# An antibody Fv on the helical face of a cyanobacterial acetyltransferase

The surface covered by this antibody Fv belongs to an acetyltransferase from Cyanophyceae, possibly a single domain of the protein. It is helical and chemically mixed: a patch of valine, leucine and isoleucine lies beside a tyrosine and an arginine, and glutamates are scattered around them. All structures and effects described here came from computational modelling, and none was measured.

Target sequence: MSETLKANTSVPTTQEKEIEEVIKGLEQYRERIINETLEQAKKVKIPKAKAMANLEQHPELSKIDQALNELRSATQHQMR

Starting design: VH: QVQLQQWGAGLLKPSETLSLTCGVYGENIFYHIHSWVRQPPGKRLEWIGEIFVFEISRYHPSLKSRVTISLDMSKNQFSLNLTSVTAADTAVYFCARGPGAPPSGSGPWGQGTLVTVSS VL: DIQMTQSPSFVSASVGDRVTITCRASQGISDYLAWYQQKPGKAPKLVIYAASNADSGVPSRFSGSGSGTEFTLTISSLQPEDFATYYCQHYFSGHSFGQGTKLEIK

A model of the two together, with the target as the first chain:
């Protein structure tokens, strides 16, 4: 009873904290990939708009975005 | 208190594969980005690469063709493999937590492993 | 390739002195900048992260400032244990370190 009631409050459960930490890490990786891509585009004089369009097809970025969507969706569905 | 401890062979011949392992104690490796950094004798620190869960990894472009960083969740460890070593790969190798999200730099660090590639 | 350049490369100073070390990035890195202290034969130790945040347990005499391309580490009153080599690092993209600043006793 008491352990279940604690898990249903506004304080995040252990599982919710773990998911949030993974989301933060994925967001950091995402930012680093974007920054690296724009850095390389600037170095070889590719226009920023074209570099941003190319990010939509970046294989590691797609993988990260898919994982983020799933984790964020799981957090929302666990809400009472 | 989180601690990192590393191990692996420190003397290699040219063309061999460097293999190091880092154990994480006091926290679950799952929640943080982890990295490998090296320091050639008398030179600056050089980032090698980093790894996070879901097999998401990034490597320094000059090393990308030779380097693999792997996670072992069951042992709470991560590892470095660097293939086809030469004398230029002689360095002290460190594992570290981070730099992570947010707002962390790198730390704690492993104790370091001197890797010498003979001529 | 974001290059990190530290200045000076070498500081000779006395206990009690104020020391300032500068790190410059070849392009903007926001506040994704860390400072490390390294003593001979040891792993680096995090001092400052996110340009200005002291790591846990770091003495208050250490402070960091800056954003974008220019960053400063200041030690307000040197203690004997502060003599070491200091490195800046960006983690904006592919990470790189400055060449280091060796701080030695005068």
């Amino acid at each position: 009873m008491s352990e279940t009631l604690k898990a249903n409050t506004s304080v995040p459960t252990t599982q919710e904290k773990e998911i949030e930490e993974v989301i933060k890490g994925l967001e950091q990786y995402r930012e680093r990939i974007i920054n690296e891509t724009l850095e390389q585009a600037k170095k070889v004089k590719i226009p920023k708009a074209k570099a941003m369009a190319n990010l939509e097809q970046h294989p590691e970025l797609s993988k990260i975005d898919q994982a983020l969507n799933e984790l964020r969706s799981a957090t929302q569905h666990q809400m009472r | 208190q989180v601690q990192l401890q590393q191990w692996g062979a420190g003397l290699l011949k040219p063309s061999e594969t460097l293999s190091l392992t880092c154990g994480v104690y006091g926290e679950n490796i799952f929640y943080h980005i982890h990295s490998w950094v090296r320091q050639p004798p008398g030179k600056r620190l050089e980032w090698i690469g980093e790894i996070f869960v879901f097999e998401i990894s990034r490597y320094h472009p000059s090393l990308k063709s030779r380097v693999t960083i792997s996670l072992d969740m069951s042992k709470n460890q991560f590892s470095l493999n660097l293939t086809s070593v030469t004398a230029a790969d002689t360095a002290v190798y460190f594992c570290a937590r981070g730099p992570g999200a947010p707002p962390s730099g790198s730390g704690p660090w492993g104790q370091g492993t001197l890797v010498t590639v003979s001529s | 390739d974001i290059q990190m350049t530290q200045s000076p490369s070498f500081v000779s100073a006395s206990v009690g002195d104020r020391v300032t070390i500068t790190c410059r990035a070849s392009q903007g890195i926001s506040d994704y900048l860390a400072w490390y202290q390294q003593k001979p034969g040891k792993a680096p130790k995090l001092v400052i992260y996110a340009a200005s945040n002291a790591d846990s347990g770091v003495p208050s005499r250490f402070s960091g400032s800056g954003s974008g391309t220019e960053f400063t580490l200041t030690i307000s009153s040197l203690q004997p244990e502060d003599f070491a080599t200091y490195y800046c690092q960006h983690y904006f993209s592919g990470h790189s370190f400055g060449q280091g600043t060796k701080l030695e006793i005068k």

Residues are numbered sequentially along each chain, without an antibody numbering scheme. Binder residues are labelled heavy-chain or light-chain, and all others belong to the target. Each trial was compared with the parent sequence, meaning the best design up to that point.

## 1. Heavy-chain R58E

Heavy-chain R58E, in CDR-H2, was predicted to be harmful. The arginine had rested against target Y29 and formed a salt bridge with E36, although it also lay near the positive charge of R32. With glutamate, the complex could not be modelled reliably, so no new contacts could be assigned. Reversing the charge probably turned attraction to E36 into repulsion, outweighing any relief near R32. The parent sequence was kept.

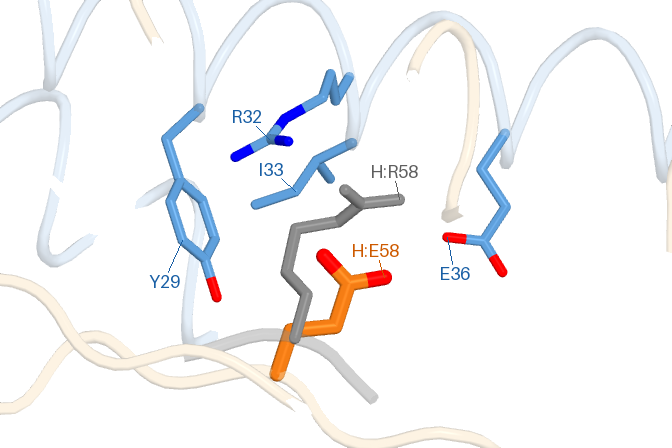
Heavy-chain R58E with target Y29, R32, I33 and E36, showing the old side chain in gray, the new one in orange and target residues in blue. In every panel, a dashed line is a polar contact in that particular model; the discussion ignores those that don't recur across predictions.

## 2. Light-chain F92E

Computed binding stayed about level with light-chain F92E, in CDR-L3. The phenylalanine had lain against target N35 and hydrogen-bonded to it through the backbone, whereas glutamate only grazed R32 and E36.

Heavy-chain contacts changed too. E50 gained a hydrogen bond to target Y29, and V53 settled against V22 and L26, while F52 left V22, F54 left L26 and P99 lost its backbone bond to R32. These gains and losses may have roughly cancelled. The mutation was not retained.

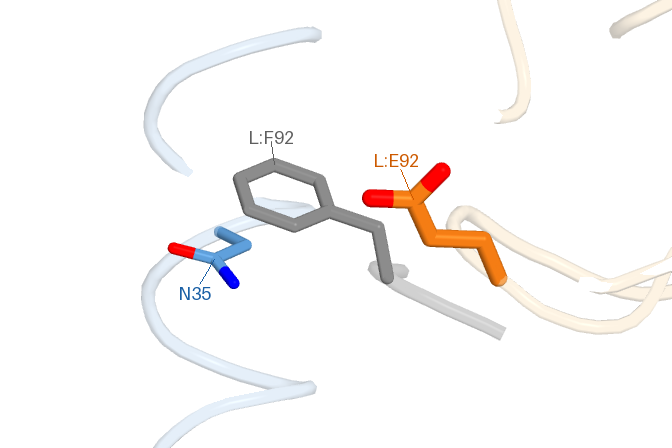
Light-chain F92E beside target N35.

## 3. Heavy-chain P99A

Heavy-chain P99A, in CDR-H3, was predicted to be harmless but brought no advantage. Alanine preserved the proline's backbone hydrogen bond to target R32, and heavy-chain E50 gained a hydrogen bond to Y29. A contact made by the main chain can survive a change of side chain, and the proline ring seemed unnecessary for holding this one in place. The parent sequence stood.

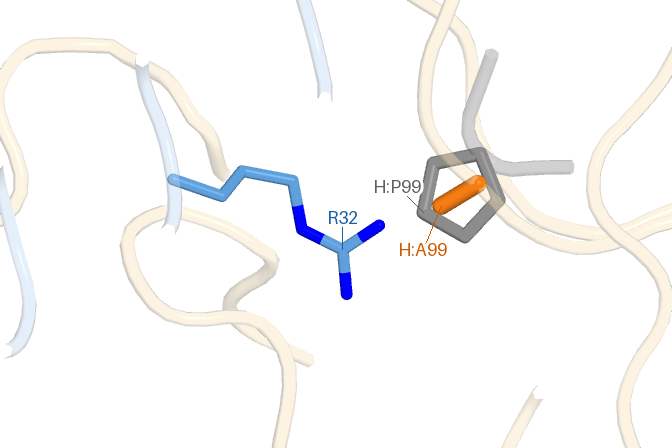
Heavy-chain P99A beside target R32.

## 4. Heavy-chain Y31F

The calculation was indifferent to heavy-chain Y31F, in CDR-H1. Tyrosine had hydrogen-bonded to target E18 and leaned against E18 and E21. Phenylalanine, which lacks the hydroxyl, lost the bond and lay against E18 and V22. Either the hydrogen bond was worth little, as is common where water competes, or the nonpolar contact with V22 made up for it. Tyrosine stayed for the next trial.

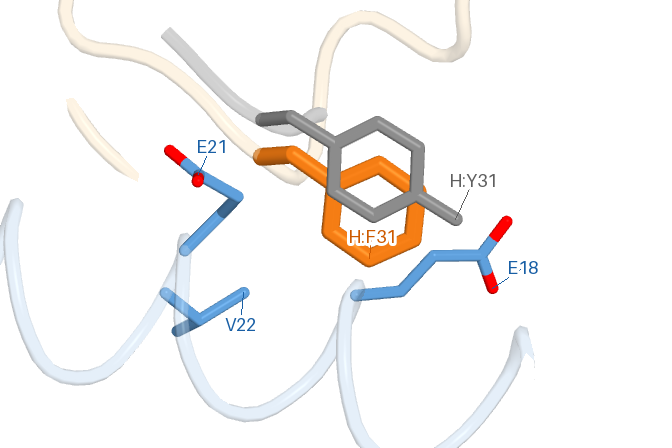
Heavy-chain Y31F among target E18, E21 and V22.

## 5. Heavy-chain I51V/A101S

Together, heavy-chain I51V/A101S left predicted affinity essentially unchanged. Position 51, in CDR-H2, had no persistent contact with the target as either isoleucine or valine. In CDR-H3, the alanine had nestled against target K24 and Q28, and serine instead hydrogen-bonded to the backbone of K24. Trading a small nonpolar contact for a polar one may have been an even exchange, though the mutations were not tested separately. Neither was carried forward.

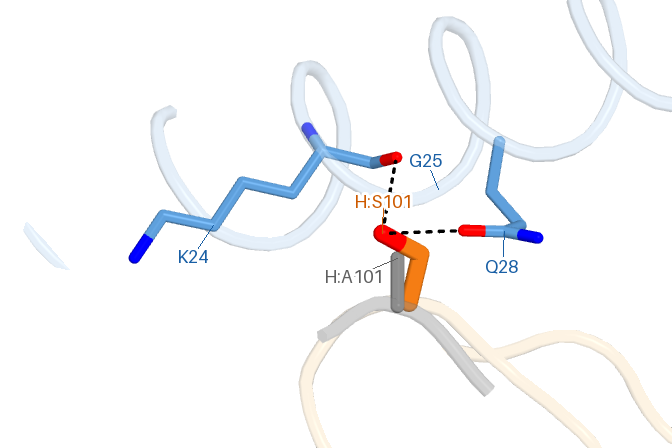
Heavy-chain A101S with target K24, G25 and Q28.

## 6. Heavy-chain E55Y and light-chain S93D

The combination of heavy-chain E55Y and light-chain S93D was disfavored by the calculation. In the parent sequence, the CDR-H2 glutamate had only brushed target K63, while the CDR-L3 serine had contacted N35 and E36 and hydrogen-bonded to E39. The variant gave no dependable binding geometry.

An aspartate beside E36 and E39 would plausibly be repelled. However, the tyrosine also added bulk and removed a negative charge near K63, so the loss could not be assigned to either mutation alone. Both were discarded.

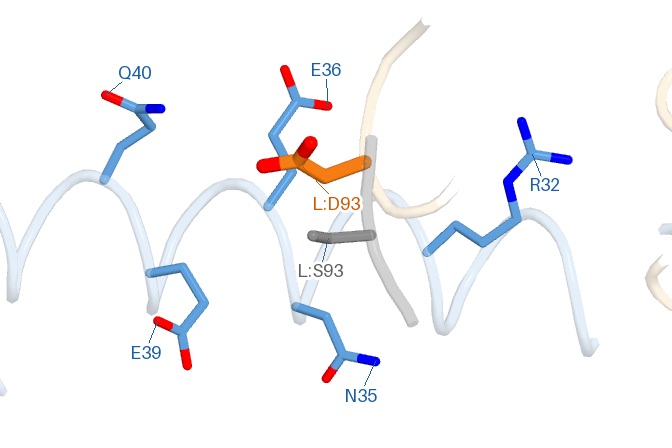
Light-chain S93D with target R32, N35, E36, E39 and Q40.

## 7. Heavy-chain Y31R

Heavy-chain Y31R was expected to enhance affinity. Arginine gave up the tyrosine's hydrogen bond to target E18 and its ring contacts with E18 and E21, and formed a salt bridge with E21. The neighbouring heavy-chain F30 came to rest against E18.

Tyrosine and phenylalanine had performed alike here, which suggested that the benefit came from placing a positive charge on this acidic stretch of helix. The variant became the parent sequence.

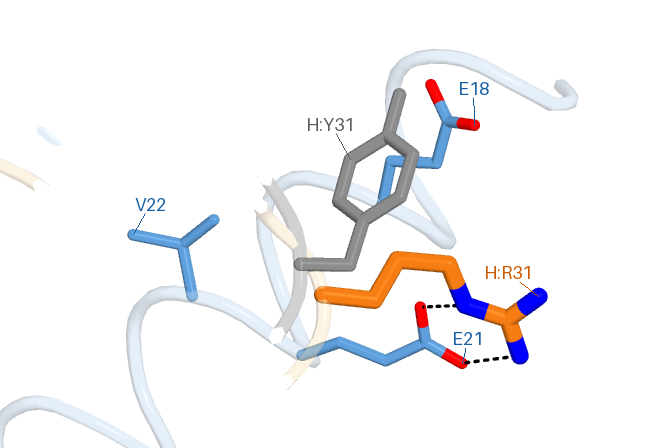
Heavy-chain Y31R among target E18, E21 and V22.

## 8. Heavy-chain S57T/A101T

Computed binding went neither up nor down appreciably with heavy-chain S57T/A101T. Position 57, in CDR-H2, remained peripheral, skimming target Y29 as serine and E60 as threonine. In the current parent sequence, heavy-chain A101 lay against Q28 and made a backbone hydrogen bond to it. Threonine still lay against Q28 but bonded to the backbone of G25, and heavy-chain V53 gained contact with L26.

As in trial 5, a small hydroxyl-bearing residue at position 101 found a backbone partner without an evident net gain. The pair was not adopted.

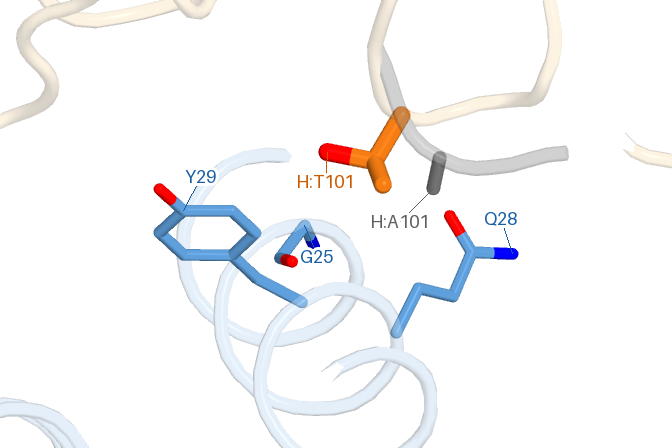
Heavy-chain A101T with target G25, Q28 and Y29, the old binder superimposed on the new pose.

## 9. Light-chain F92Y

Light-chain F92Y was neutral in the calculation. The phenylalanine's contact with target N35 and its backbone hydrogen bond there gave way to a tyrosine resting against E39, while heavy-chain R58 gained contact with E60. Since glutamate had also been tolerated, position 92 appeared undemanding in these designs, with no particular need for the N35 contact. Phenylalanine was kept.

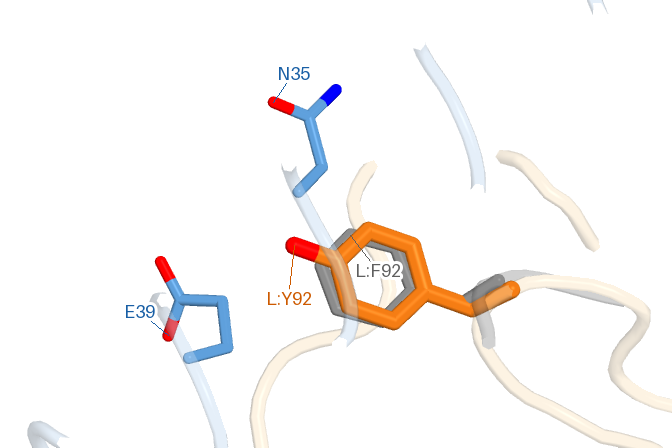
Light-chain F92Y with target N35 and E39, the old binder overlaid on the new pose.

## 10. Heavy-chain I51L

Predicted affinity hardly moved with heavy-chain I51L. Isoleucine had made no lasting contact with the target, and leucine came only marginally within reach of Y29. Elsewhere, heavy-chain R31 gained contact with E18. Taken with the valine in trial 5, this suggested that similar aliphatic residues were interchangeable at a position contributing little to recognition. The parent sequence was unchanged.

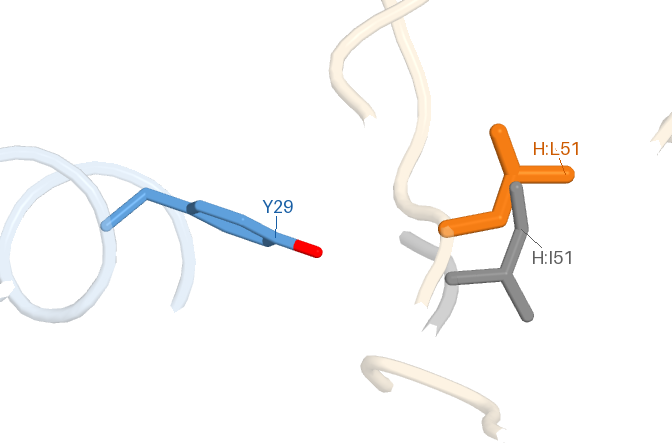
Heavy-chain I51L near target Y29.

## 11. Heavy-chain F54D

With heavy-chain F54D, in CDR-H2, computed binding went down. Phenylalanine had covered a nonpolar patch formed by target L26, A67 and L71. Aspartate lost that packing and placed its negative charge near E70, and both effects probably contributed.

Elsewhere, heavy-chain V53 reached L26 and light-chain Q27 reached K43, but heavy-chain R58 moved close to the like-charged R32 and light-chain F92 lost its packing with N35. The mutation was rejected.

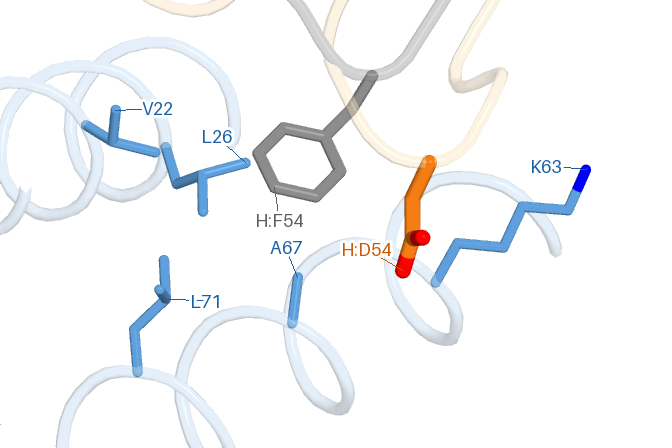
Heavy-chain F54D with target V22, L26, K63, A67 and L71.

## 12. Heavy-chain P103I

Heavy-chain P103I, in CDR-H3, was predicted to be helpful. Neither proline nor isoleucine maintained contact with the target at this position. Heavy-chain R31 gained contact with E18, and heavy-chain F54 lost contact with L71. These small changes did not explain the result. Replacing a proline can alter the conformations open to a loop, but such an effect remained conjecture. The mutation joined heavy-chain Y31R in the parent sequence.

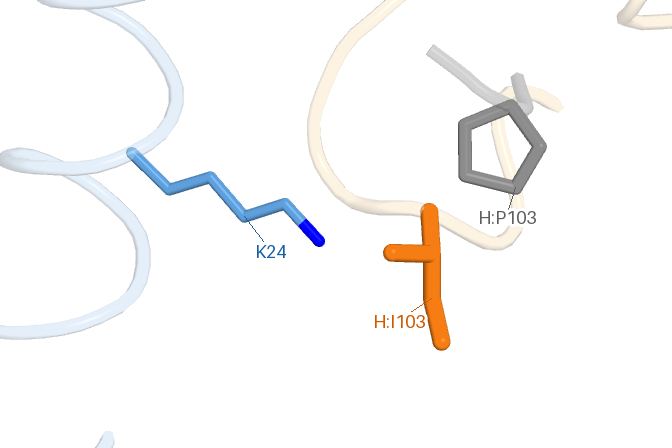
Heavy-chain P103I and target K24, with the old binder superimposed on the new pose.

## 13. Heavy-chain V53F and light-chain Y91E

The calculation favored heavy-chain V53F combined with light-chain Y91E. In CDR-H2, valine had just reached target V22, and phenylalanine made glancing contact with V22 and L71. In CDR-L3, tyrosine had been at the fringe of R32, and glutamate made a backbone hydrogen bond to it. Despite the opposite charges, no salt bridge was seen.

The binder also shifted on the target. Heavy-chain F54 came against E70, and heavy-chain R58 formed a salt bridge with E60. Light-chain Y32 exchanged its packing and hydrogen bond with E31 for contact with R32, while light-chain F92 lost its backbone bond to N35. The gain may have come from this broader reseating, and neither mutation could be credited alone. Both entered the parent sequence.

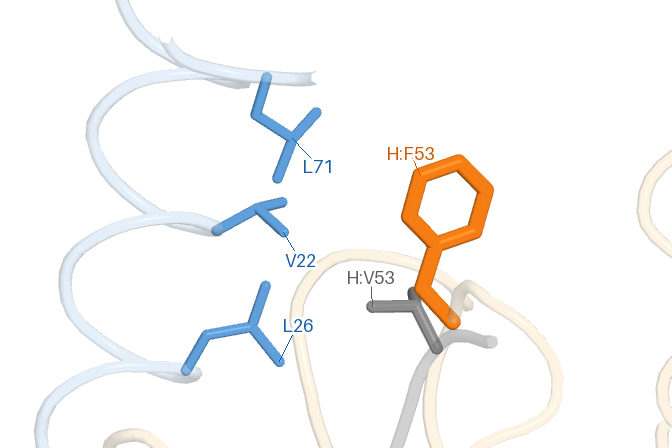
Heavy-chain V53F with target V22, L26 and L71.

## 14. Light-chain Y32N

Light-chain Y32N, in CDR-L1, was expected to reduce affinity sharply. In the shifted pose, the tyrosine had lain against target R32 and N35 and hydrogen-bonded to N35. Asparagine made no sustained contact. Light-chain F92 also lost its hold on R32 and N35, and heavy-chain R58 ended up near the positive charge of R32.

Asparagine can form hydrogen bonds, but it lacks the reach and broad face of tyrosine. The ring probably both engaged the target and supported neighbouring contacts. It was retained.

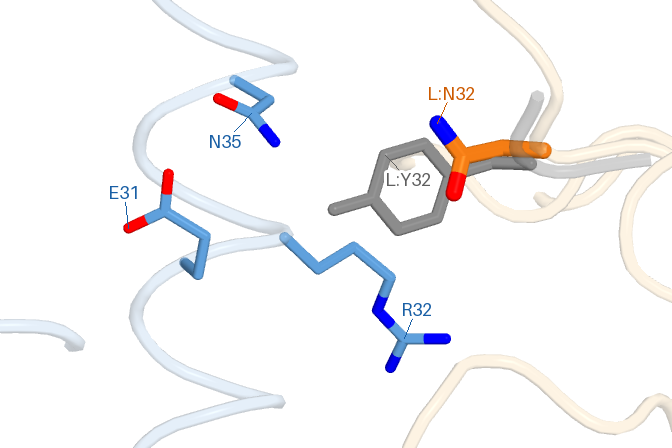
Light-chain Y32N with target E31, R32 and N35.

## 15. Heavy-chain F53S

Heavy-chain F53S lowered computed binding. The phenylalanine's light contacts with target V22 and L71 disappeared with serine. Heavy-chain N28 also lost a hydrogen bond to E18, and heavy-chain F54 lost contact with E70.

A bulky nonpolar residue here may therefore have helped position its neighbours. Because the replacement was serine and not the original valine, this did not settle which mutation had driven the gain in trial 13. Phenylalanine stayed.

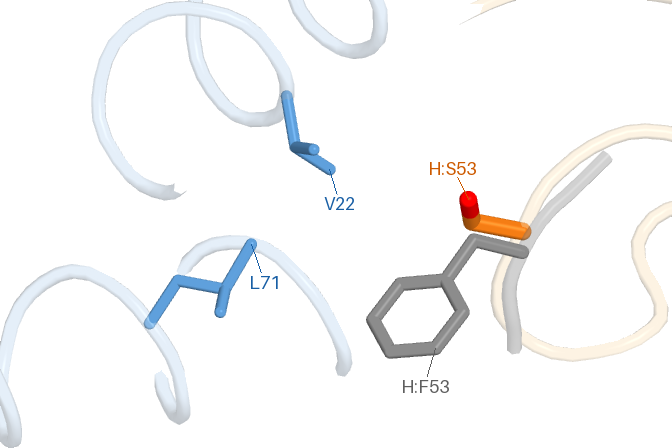
Heavy-chain F53S near target V22 and L71.

## 16. Heavy-chain E50V

Heavy-chain E50V, in CDR-H2, was predicted to be very harmful. Glutamate had formed a salt bridge with target R32 while lying against Y29 and hydrogen-bonding to it. With valine, the modelling found no trustworthy arrangement of the complex. A short, uncharged side chain could supply neither polar interaction, and probably left R32 without an important partner in the middle of the interface. The parent sequence was kept.

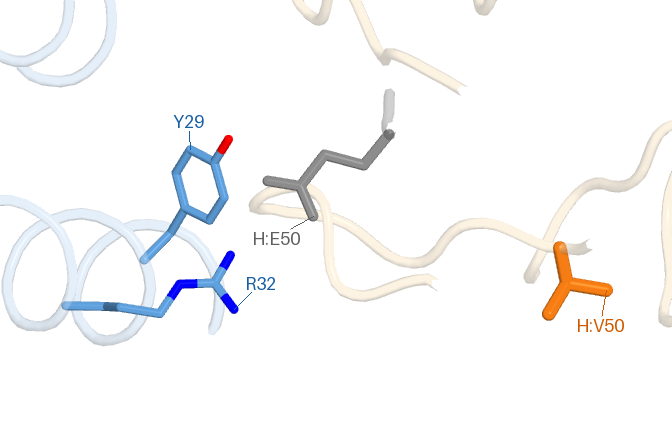
Heavy-chain E50V with target Y29 and R32, the variant overlaid on the earlier design's pose.

## The resulting design

The best design was that of trial 13, carrying heavy-chain Y31R/V53F/P103I and light-chain Y91E. Its computed binding was far better than that of the starting design, although the modelled interface was only moderately confident.

Final design: VH: QVQLQQWGAGLLKPSETLSLTCGVYGENIFRHIHSWVRQPPGKRLEWIGEIFFFEISRYHPSLKSRVTISLDMSKNQFSLNLTSVTAADTAVYFCARGPGAPISGSGPWGQGTLVTVSS VL: DIQMTQSPSFVSASVGDRVTITCRASQGISDYLAWYQQKPGKAPKLVIYAASNADSGVPSRFSGSGSGTEFTLTISSLQPEDFATYYCQHEFSGHSFGQGTKLEIK

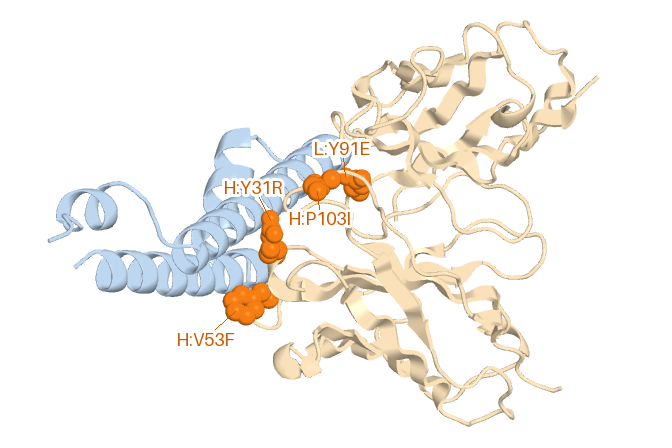
The final complex, with the target in pale blue, the binder in pale orange and side chains that differ from the start as orange spheres.

## What this target asks of a binder

The predictions favored a binder organized around target Y29 and R32. Heavy-chain E50 supplied an acidic partner for both, heavy-chain I33 and I56 lay against Y29, and the aromatic light-chain Y32 covered R32 and N35. The surrounding glutamates suited positive side chains, with heavy-chain R31 facing E21 and heavy-chain R58 pairing with E36 and E60.

The nonpolar patch of V22, L26, A67 and L71 suited the heavy-chain phenylalanines at positions 52, 53 and 54, of which the last two were tested. Heavy-chain I103 was favored for no clear reason, and light-chain E91 only as part of a pair. Heavy-chain positions 51, 57, 99 and 101 and light-chain position 92 tolerated the replacements tried before the pose shifted.

The predictions argued against removing the charge of heavy-chain E50, putting small polar residues at light-chain 32 or heavy-chain 53, and placing acids at heavy-chain 54 or 58. An acid at light-chain 93, beside target E36 and E39, was also suspect, though it was never tested alone.